Designing a minibinder against a putative addiction module antidote protein

The target was a putative addiction module antidote protein from Burkholderiales.

Target sequence: MAEMFAQDSAFAADYLNDLLQDGDPADLMVALRQIAKARGGVPALAEKAHLNATQLYRTLSPSGNPELRSLTAILAAMGLRLAVQPMPVTA

Starting minibinder sequence: SRDHEIAEGVVLKILEVAKQAKKAKSPEEREALRQDLARELREMTAQIEDGALRRKIMGFAFEMLIILKLGDLDYMIEKAKEKLEEVRREMQ

Folding the sequences together gives this model.
């Protein structure tokens, strides 16, 4: 079974999606930093995402605002991908 | 409130699993406990209707799953007890 199907990865995806939908952007950056810590730290993540480690620390600060390419690369290095879904039709 | 009852249940489950993890006889047993906890927490937190509370509780749960992975079980227990008191205060 691929590591990306582990229950902790599924929980992380649910949490990140909740934050992206209605959460504070600062909380998203904290969560991404916590995921990086769990997966070997920011240096390991930077290597896997092909990013500069110093810049990755800044990108993941609460005031960080990563470009889409950087966010995509960070998520991919964590075994996650961005996806879009239609908004639910409400009554 | 129902949401706070669910939140309390989440924290109690985390505390229970932390104590079980201290008794685990192998890294494989601890990992199985961690995976079961993550599955259960995912199901429980999805039931919290208030978004702010849900995100706060999910954030805590996420942090505790990391701590469990790293094996700092005394810290996990300490933080779960602190969070339990916080949630119970909010239920008043």
């Amino acid at each position: 079974m691929a590591e990306m199907f582990a229950q902790d990865s599924a929980f992380a995806a649910d949490y990140l999606n909740d934050l992206l939908q209605d959460g504070d952007p600062a909380d998203l950056m904290v969560a991404l930093r916590q995921i990086a810590k769990a997966r070997g730290g920011v240096p390991a993540l930077a290597e896997k995402a092909h990013l500069n480690a110093t810049q990755l620390y800044r990108t993941l600060s609460p005031s960080g605002n990563p470009e889409l390419r950087s966010l995509t690369a960070i998520l991919a290095a964590m075994g996650l991908r961005l996806a879009v879904q239609p908004m639910p039709v409400t009554a | 409130s129902r949401d706070h009852e669910i939140a309390e249940g989440v924290v109690l489950k985390i505390l229970e699993v932390a104590k079980q993890a201290k008794k685990a006889k192998s890294p494989e047993e601890r990992e199985a406990l961690r995976q079961d906890l993550a599955r259960e927490l995912r199901e429980m937190t999805a039931q919290i209707e208030d978004g702010a509370l849900r995100r706060k509780i999910m954030g805590f749960a996420f942090e505790m799953l990391i701590i469990l992975k790293l094996g700092d079980l005394d810290y996990m227990i300490e933080k779960a007890k602190e969070k339990l008191e916080e949630v119970r205060r909010e239920m008043q």

All structures and binding effects described here were computed, and none has been tested experimentally.

The first variant carried Ala38Glu, Thr45Ser and Arg55Pro, and its predicted interaction with the target suffered greatly against the parent, meaning the best design so far. No reliable bound arrangement emerged. In the parent, binder Arg55 formed a salt bridge with target Asp18, and binder Ala38 lay against target Gln7 and Asp8. Proline removes that charge and strains a helix, while glutamate might repel Asp8.

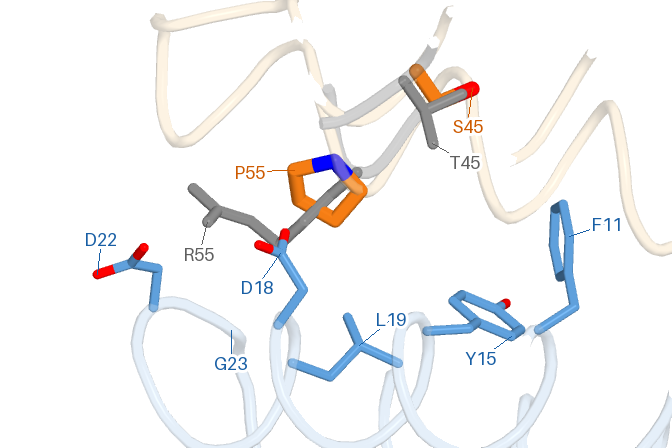
Arg55Pro and Thr45Ser with target Phe11, Asp18 and Asp22, showing old side chains in gray, new ones in orange and target residues in blue. Dashes in these pictures mark polar contacts in a single prediction; the text goes by what most predictions agree on, which may be fewer bonds.

For Gln35Ile with Glu63Ser, the model indicated essentially unaltered binding. Position 35, in the binder's second helix, traded a hydrogen bond to the backbone of target Gln7 for packing against Met4 and Gln7, while binder Ser63 gained a hydrogen bond to target Gln34. These exchanges may have balanced out, and the parent was kept.

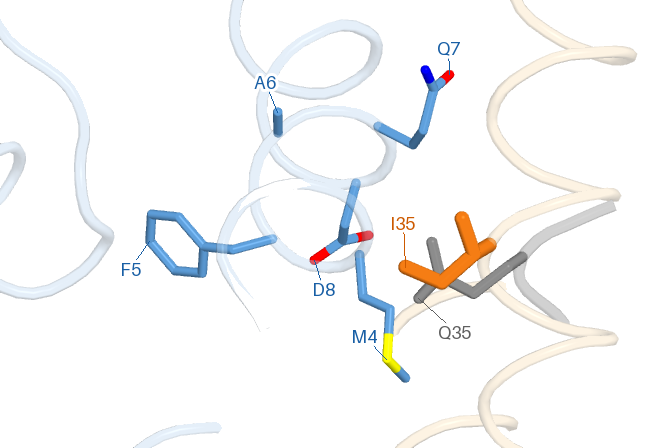
Gln35Ile with target Met4, Gln7 and Asp8.

Relative to the parent, Ala38Tyr with Arg55Tyr seemed to strongly disfavor complex formation. The model could not place this binder with confidence. Tyrosine cannot reproduce the salt bridge to target Asp18, and a ring at binder position 38 may have crowded target Gln7 and Asp8.

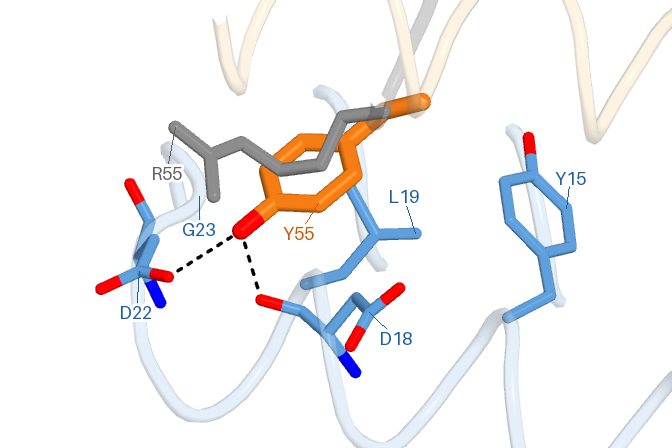
Arg55Tyr with target Asp18, Leu19 and Asp22.

Arg55Tyr paired with Lys69Gln scored far worse than the parent in predicted binding, again without a dependable docking. Binder Lys69 had only grazed target Ala38, so suspicion fell on the loss of Arg55 from the binder's third helix, although that mutation was not tested alone.

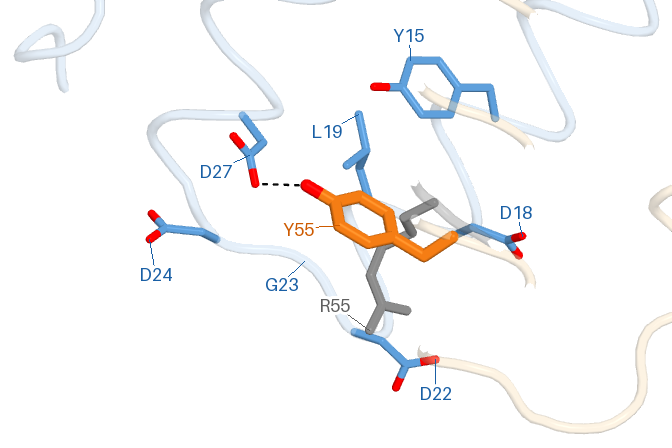
Arg55Tyr with target Asp18, Asp22 and Asp27.

Applied to this binder, Arg54His and Phe62Leu were predicted to be highly detrimental. The complex was too uncertain to interpret. In the parent, binder Arg54 paired with target Asp18, and Phe62 nestled among target Phe11, Ala12, Tyr15, Gln34 and Ile35. Histidine is mostly uncharged and leucine offers less surface than phenylalanine, so either could have mattered.

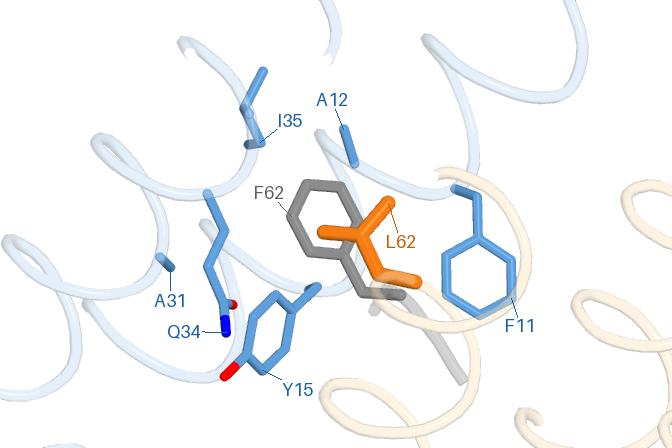
Phe62Leu with target Phe11, Tyr15 and Ile35.

With Ala38Met, Phe62Ile and Leu65Gln, the modeled interaction suffered. Binder Ile62 reached only Phe11 and Tyr15 of the target. Met38 shifted from target Gln7 and Asp8 to Phe11, but Gln65 and binder Leu41 both lost their hold on that ring. Thinner hydrophobic coverage probably outweighed a new hydrogen bond from binder Lys69 to the target backbone.

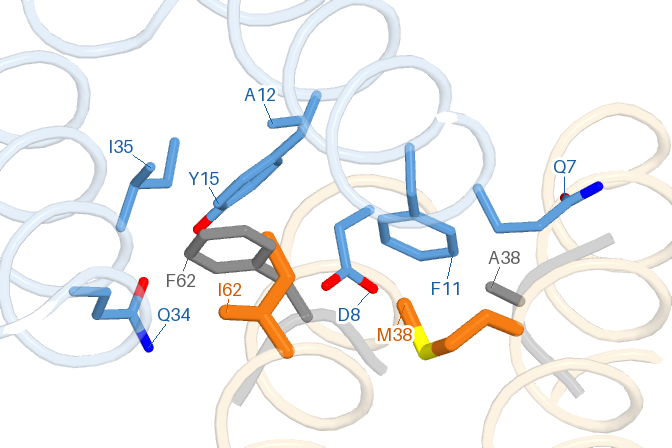
Phe62Ile and Ala38Met with target Gln7, Phe11 and Tyr15.

Model output for Gln35Asn, Thr45Trp and Gly59Val pointed to severely impaired binding, with no trustworthy placement. The shorter asparagine might not have reached the backbone of target Gln7. Binder Thr45 and Gly59 had just brushed target Phe11 and Tyr15, respectively, and their bulkier replacements may not have fitted.

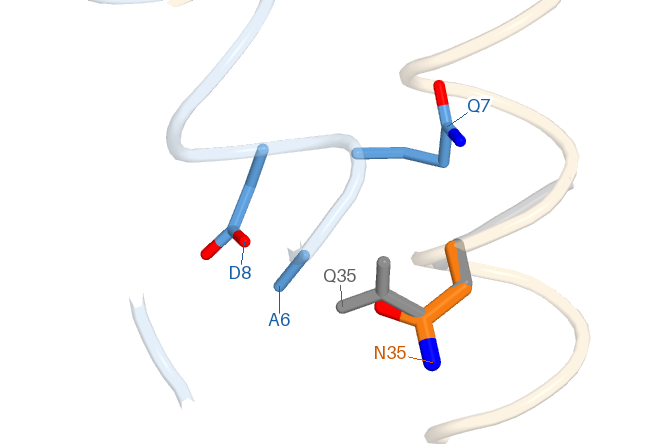
Gln35Asn, laid onto the parent's pose, with target Ala6, Gln7 and Asp8.

Compared with the parent, Arg55Asn with Phe62Trp appeared to disfavor the modeled complex. Binder Trp62 kept most of the phenylalanine's contacts, losing target Gln34, but the short, neutral Asn55 gave up the salt bridge to target Asp18. Extra contacts from binder Gln35 evidently did not compensate.

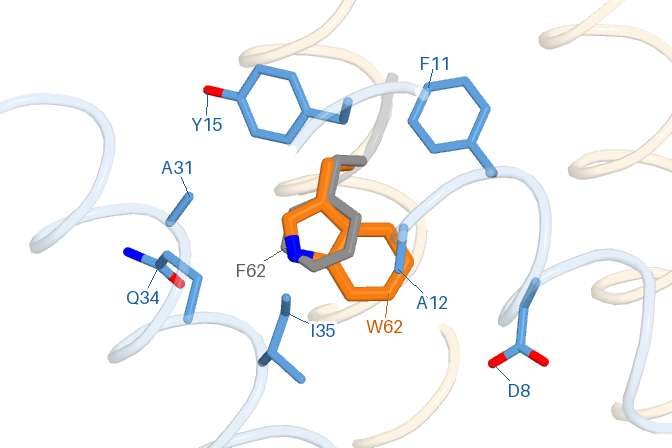
Phe62Trp with target Phe11, Tyr15, Gln34 and Ile35.

Leu41Tyr with Thr45Met came out below the parent in predicted binding. Binder Tyr41 rested on target Phe11 as leucine had, and Met45 stayed as peripheral as threonine. The binder's Gly59 backbone even gained a hydrogen bond to target Gln34, so the contacts did not explain the decline.

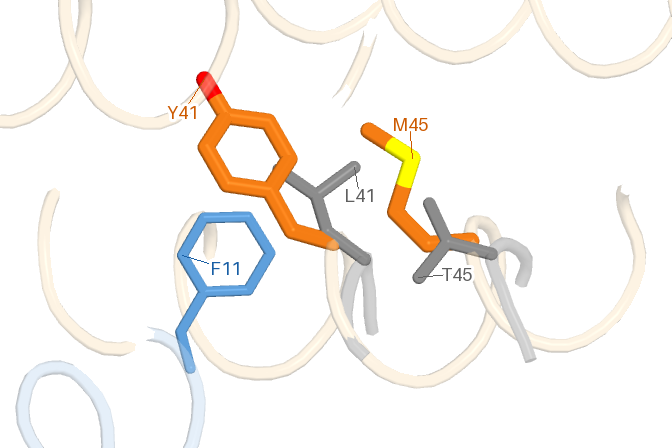
Leu41Tyr and Thr45Met with target Phe11.

Together, Arg34Tyr, Arg42Ile and Leu65Arg were predicted to be very damaging to binding. The model found no convincing complex. The mutations removed the binder's salt bridges from Arg34 to target Asp8 and from Arg42 to target Asp14, and put a charge where leucine had covered target Phe11. Their individual costs could not be separated.

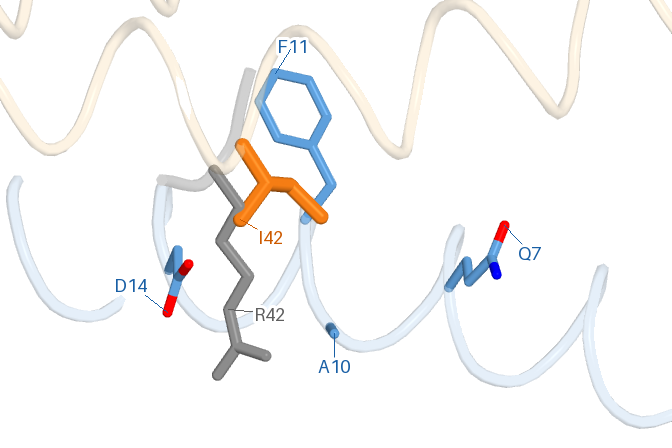
Arg42Ile with target Ala10, Phe11 and Asp14.

With Ala7Gly, Gly51Lys and Gly59Lys, the predicted interaction benefited, and this variant became the parent. Binder position 7 made no lasting target contact before or after. In the third helix, where the glycines had offered little, Lys51 formed a salt bridge with target Asp22, and Lys59 lay along Tyr15 and paired with Asp27. Binder Arg55 added a bridge to Asp22, while Arg54 lost its bridge to Asp18. Positive charge plausibly suited this acidic patch, and lysine also favors helices more than glycine does.

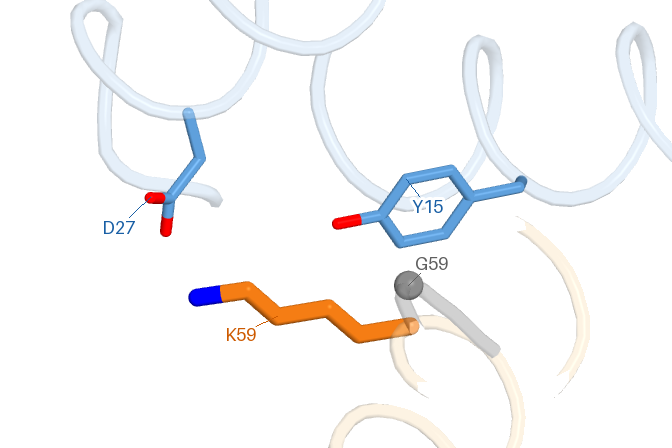
Gly59Lys with target Tyr15 and Asp27.

For Lys23Glu, Ile66Tyr and Tyr75Phe, the model reported impaired binding against the new parent. Binder positions 23 and 75 made no steady target contact. Ile66 had touched target Gln34, Ile35 and Ala38, whereas tyrosine retained only Gln34, suggesting that a ring fitted this surface less well.

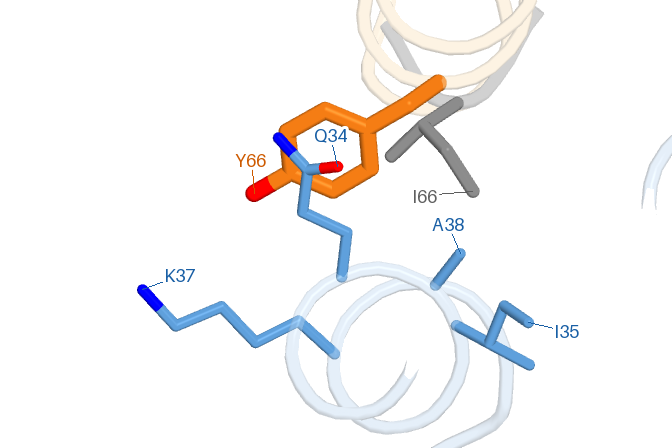
Ile66Tyr with target Gln34, Ile35 and Ala38.

Relative to the parent, Arg55Lys with Phe62Ser was predicted to strongly disfavor complex formation. Binder Lys55 kept the charge but left target Asp18 and Asp22 for Asp27, which binder Lys59 relinquished. Ser62 touched target Tyr15 and hydrogen-bonded to Gln34 but abandoned Phe11, Ala12, Ala31 and Ile35. A small polar group probably could not replace so much hydrophobic contact.

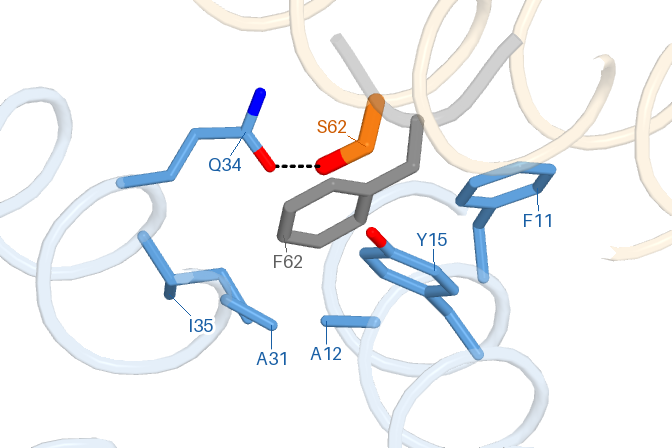
Phe62Ser with target Phe11, Tyr15, Gln34 and Ile35.

Val11Ala, Glu43Pro and Ile66Tyr together ranked worse than the parent in modeled binding. Of these binder positions, only 66 steadily contacted the target. Tyrosine now met target Lys37 and Ala38 while losing Gln34 and Ile35, again suggesting a poor fit, though the other mutations could have affected the fold.

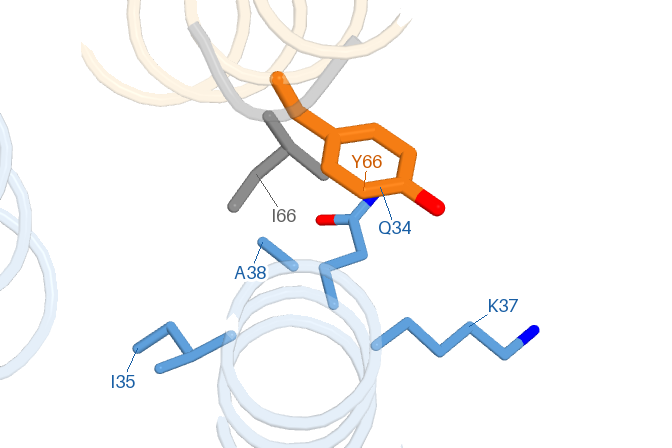
Ile66Tyr with target Gln34, Ile35, Lys37 and Ala38.

Applied to the parent, Gln20Lys, Ala46Pro and Lys83Leu were predicted to be roughly neutral. None of these binder positions engaged the target before or after, and a few contacts elsewhere merely shifted. The mutations were not carried forward.

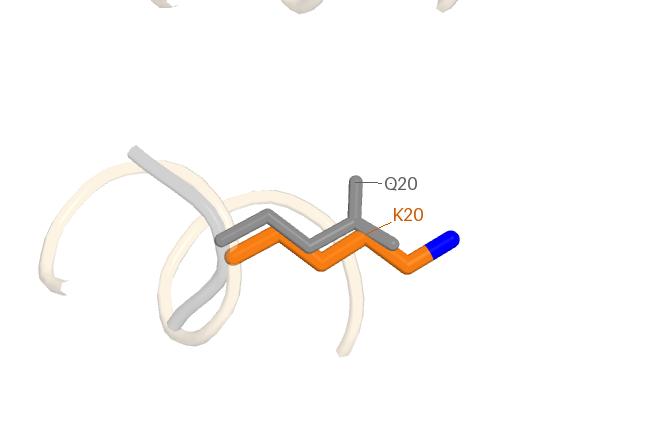
Gln20Lys, with no target residue close enough to be drawn.

With Gln35Lys and Lys59Glu, the predicted interaction suffered badly. In this parent, binder Gln35 hydrogen-bonded to target Asp8 and to the backbone of Gln7 and Asp8. Lysine scarcely reached Asp8 despite its complementary charge, and binder Ala38 and Arg39 also lost their contacts there. Binder Glu59 stayed against target Tyr15 but could not pair with Asp27, which it might instead repel.

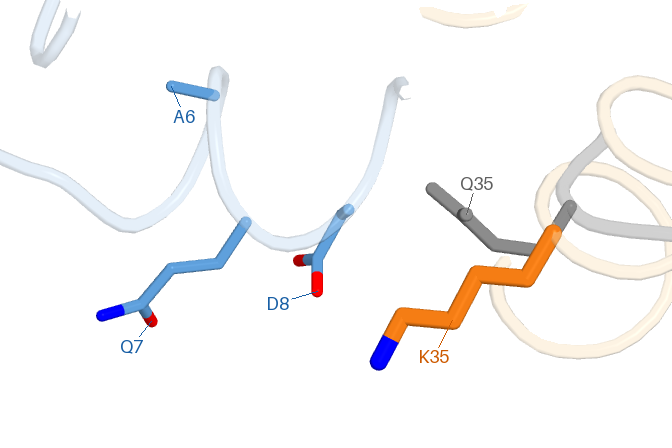
Gln35Lys with target Ala6, Gln7 and Asp8.

The model's verdict on Gln35Trp with Ile66Trp was greatly impaired binding. Binder Trp35 exchanged the glutamine's hydrogen bonds for contact with target Met4, and Trp66 retained only target Ala38. Both large rings apparently replaced several well-matched contacts with less useful ones.

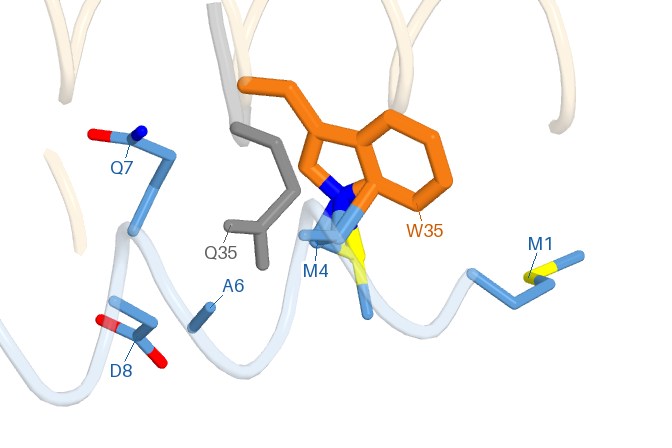
Gln35Trp with target Met4, Gln7 and Asp8.

Compared with the parent, Arg34Gly with Glu43Pro seemed to favor the modeled complex, and this variant became the parent. Neither new residue held a target contact. The binder lost salt bridges from Arg34 to target Asp8 and from Lys59 to Asp27, and its Glu31 came near the like-charged Asp8. However, binder Gln35 gained a hydrogen bond to the backbone of target Phe5, and Thr45 settled against Phe11. The second helix may have seated differently, but the contacts did not clearly explain the gain.

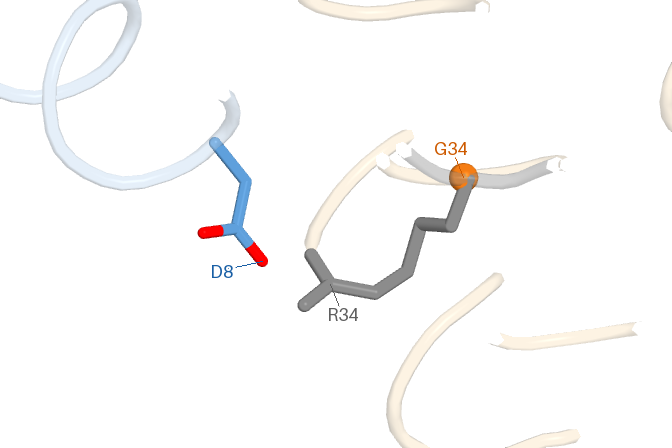
Arg34Gly with target Asp8.

Gln35Asn, Arg42Ile and Leu70Asn fell short of the parent in predicted binding. Binder Asn35 lost the glutamine's hydrogen bonds and touched only target Gln7. Ile42 kept contact with target Ala10 and Phe11 but lost the salt bridge to Asp14, and Asn70 largely withdrew from target Ala38. Each loss could have contributed, and the parent was retained.

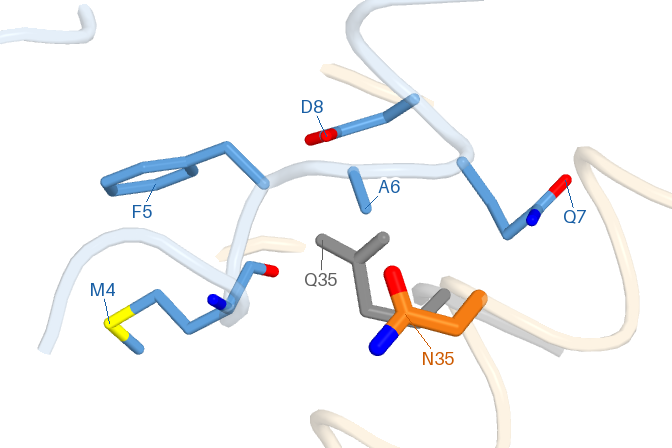
Gln35Asn with target Phe5, Gln7 and Asp8.

The best design overall carried Ala7Gly, Arg34Gly, Glu43Pro, Gly51Lys and Gly59Lys. It was predicted to bind far better than the starting design, with a confidently modeled interface.

Final sequence: SRDHEIGEGVVLKILEVAKQAKKAKSPEEREALGQDLARELRPMTAQIEDKALRRKIMKFAFEMLIILKLGDLDYMIEKAKEKLEEVRREMQ

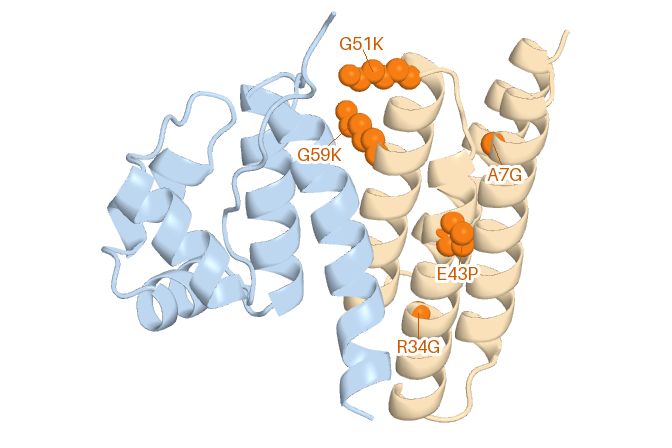
The final complex, with the target in pale blue, the binder in pale orange and side chains that differ from the start as orange spheres.

Because mutations always came in groups, preferences at single positions remained inferences. The predictions favored a hydrophobic center, with binder Phe62 among target Phe11, Tyr15 and Ile35, and binder Leu41, Ala61 and Leu65 around Phe11. Beside it, aliphatic Ile66 and Leu70 suited the surface around target Ala38.

Around that center, they favored positive side chains facing the target's aspartates: Arg42 at Asp14, Arg55 at Asp18 and Asp22, Lys51 at Asp22, and Lys69 at Asp8. Lys59 lay along target Tyr15, though its bridge to Asp27 did not persist, and the bridges from Arg34 and Arg54 also appeared dispensable. Near the target's N-terminus, the predictions favored a small Ala38 on the binder and a hydrogen-bonding Gln35, although isoleucine was tolerated at 35 in one early variant.

The changes to avoid, by these predictions, were replacing binder Arg55, Phe62 or Arg42, enlarging Ala38, or introducing large rings at 35 or 66, asparagine or lysine at 35, polar residues at 65, or negative charge at 59.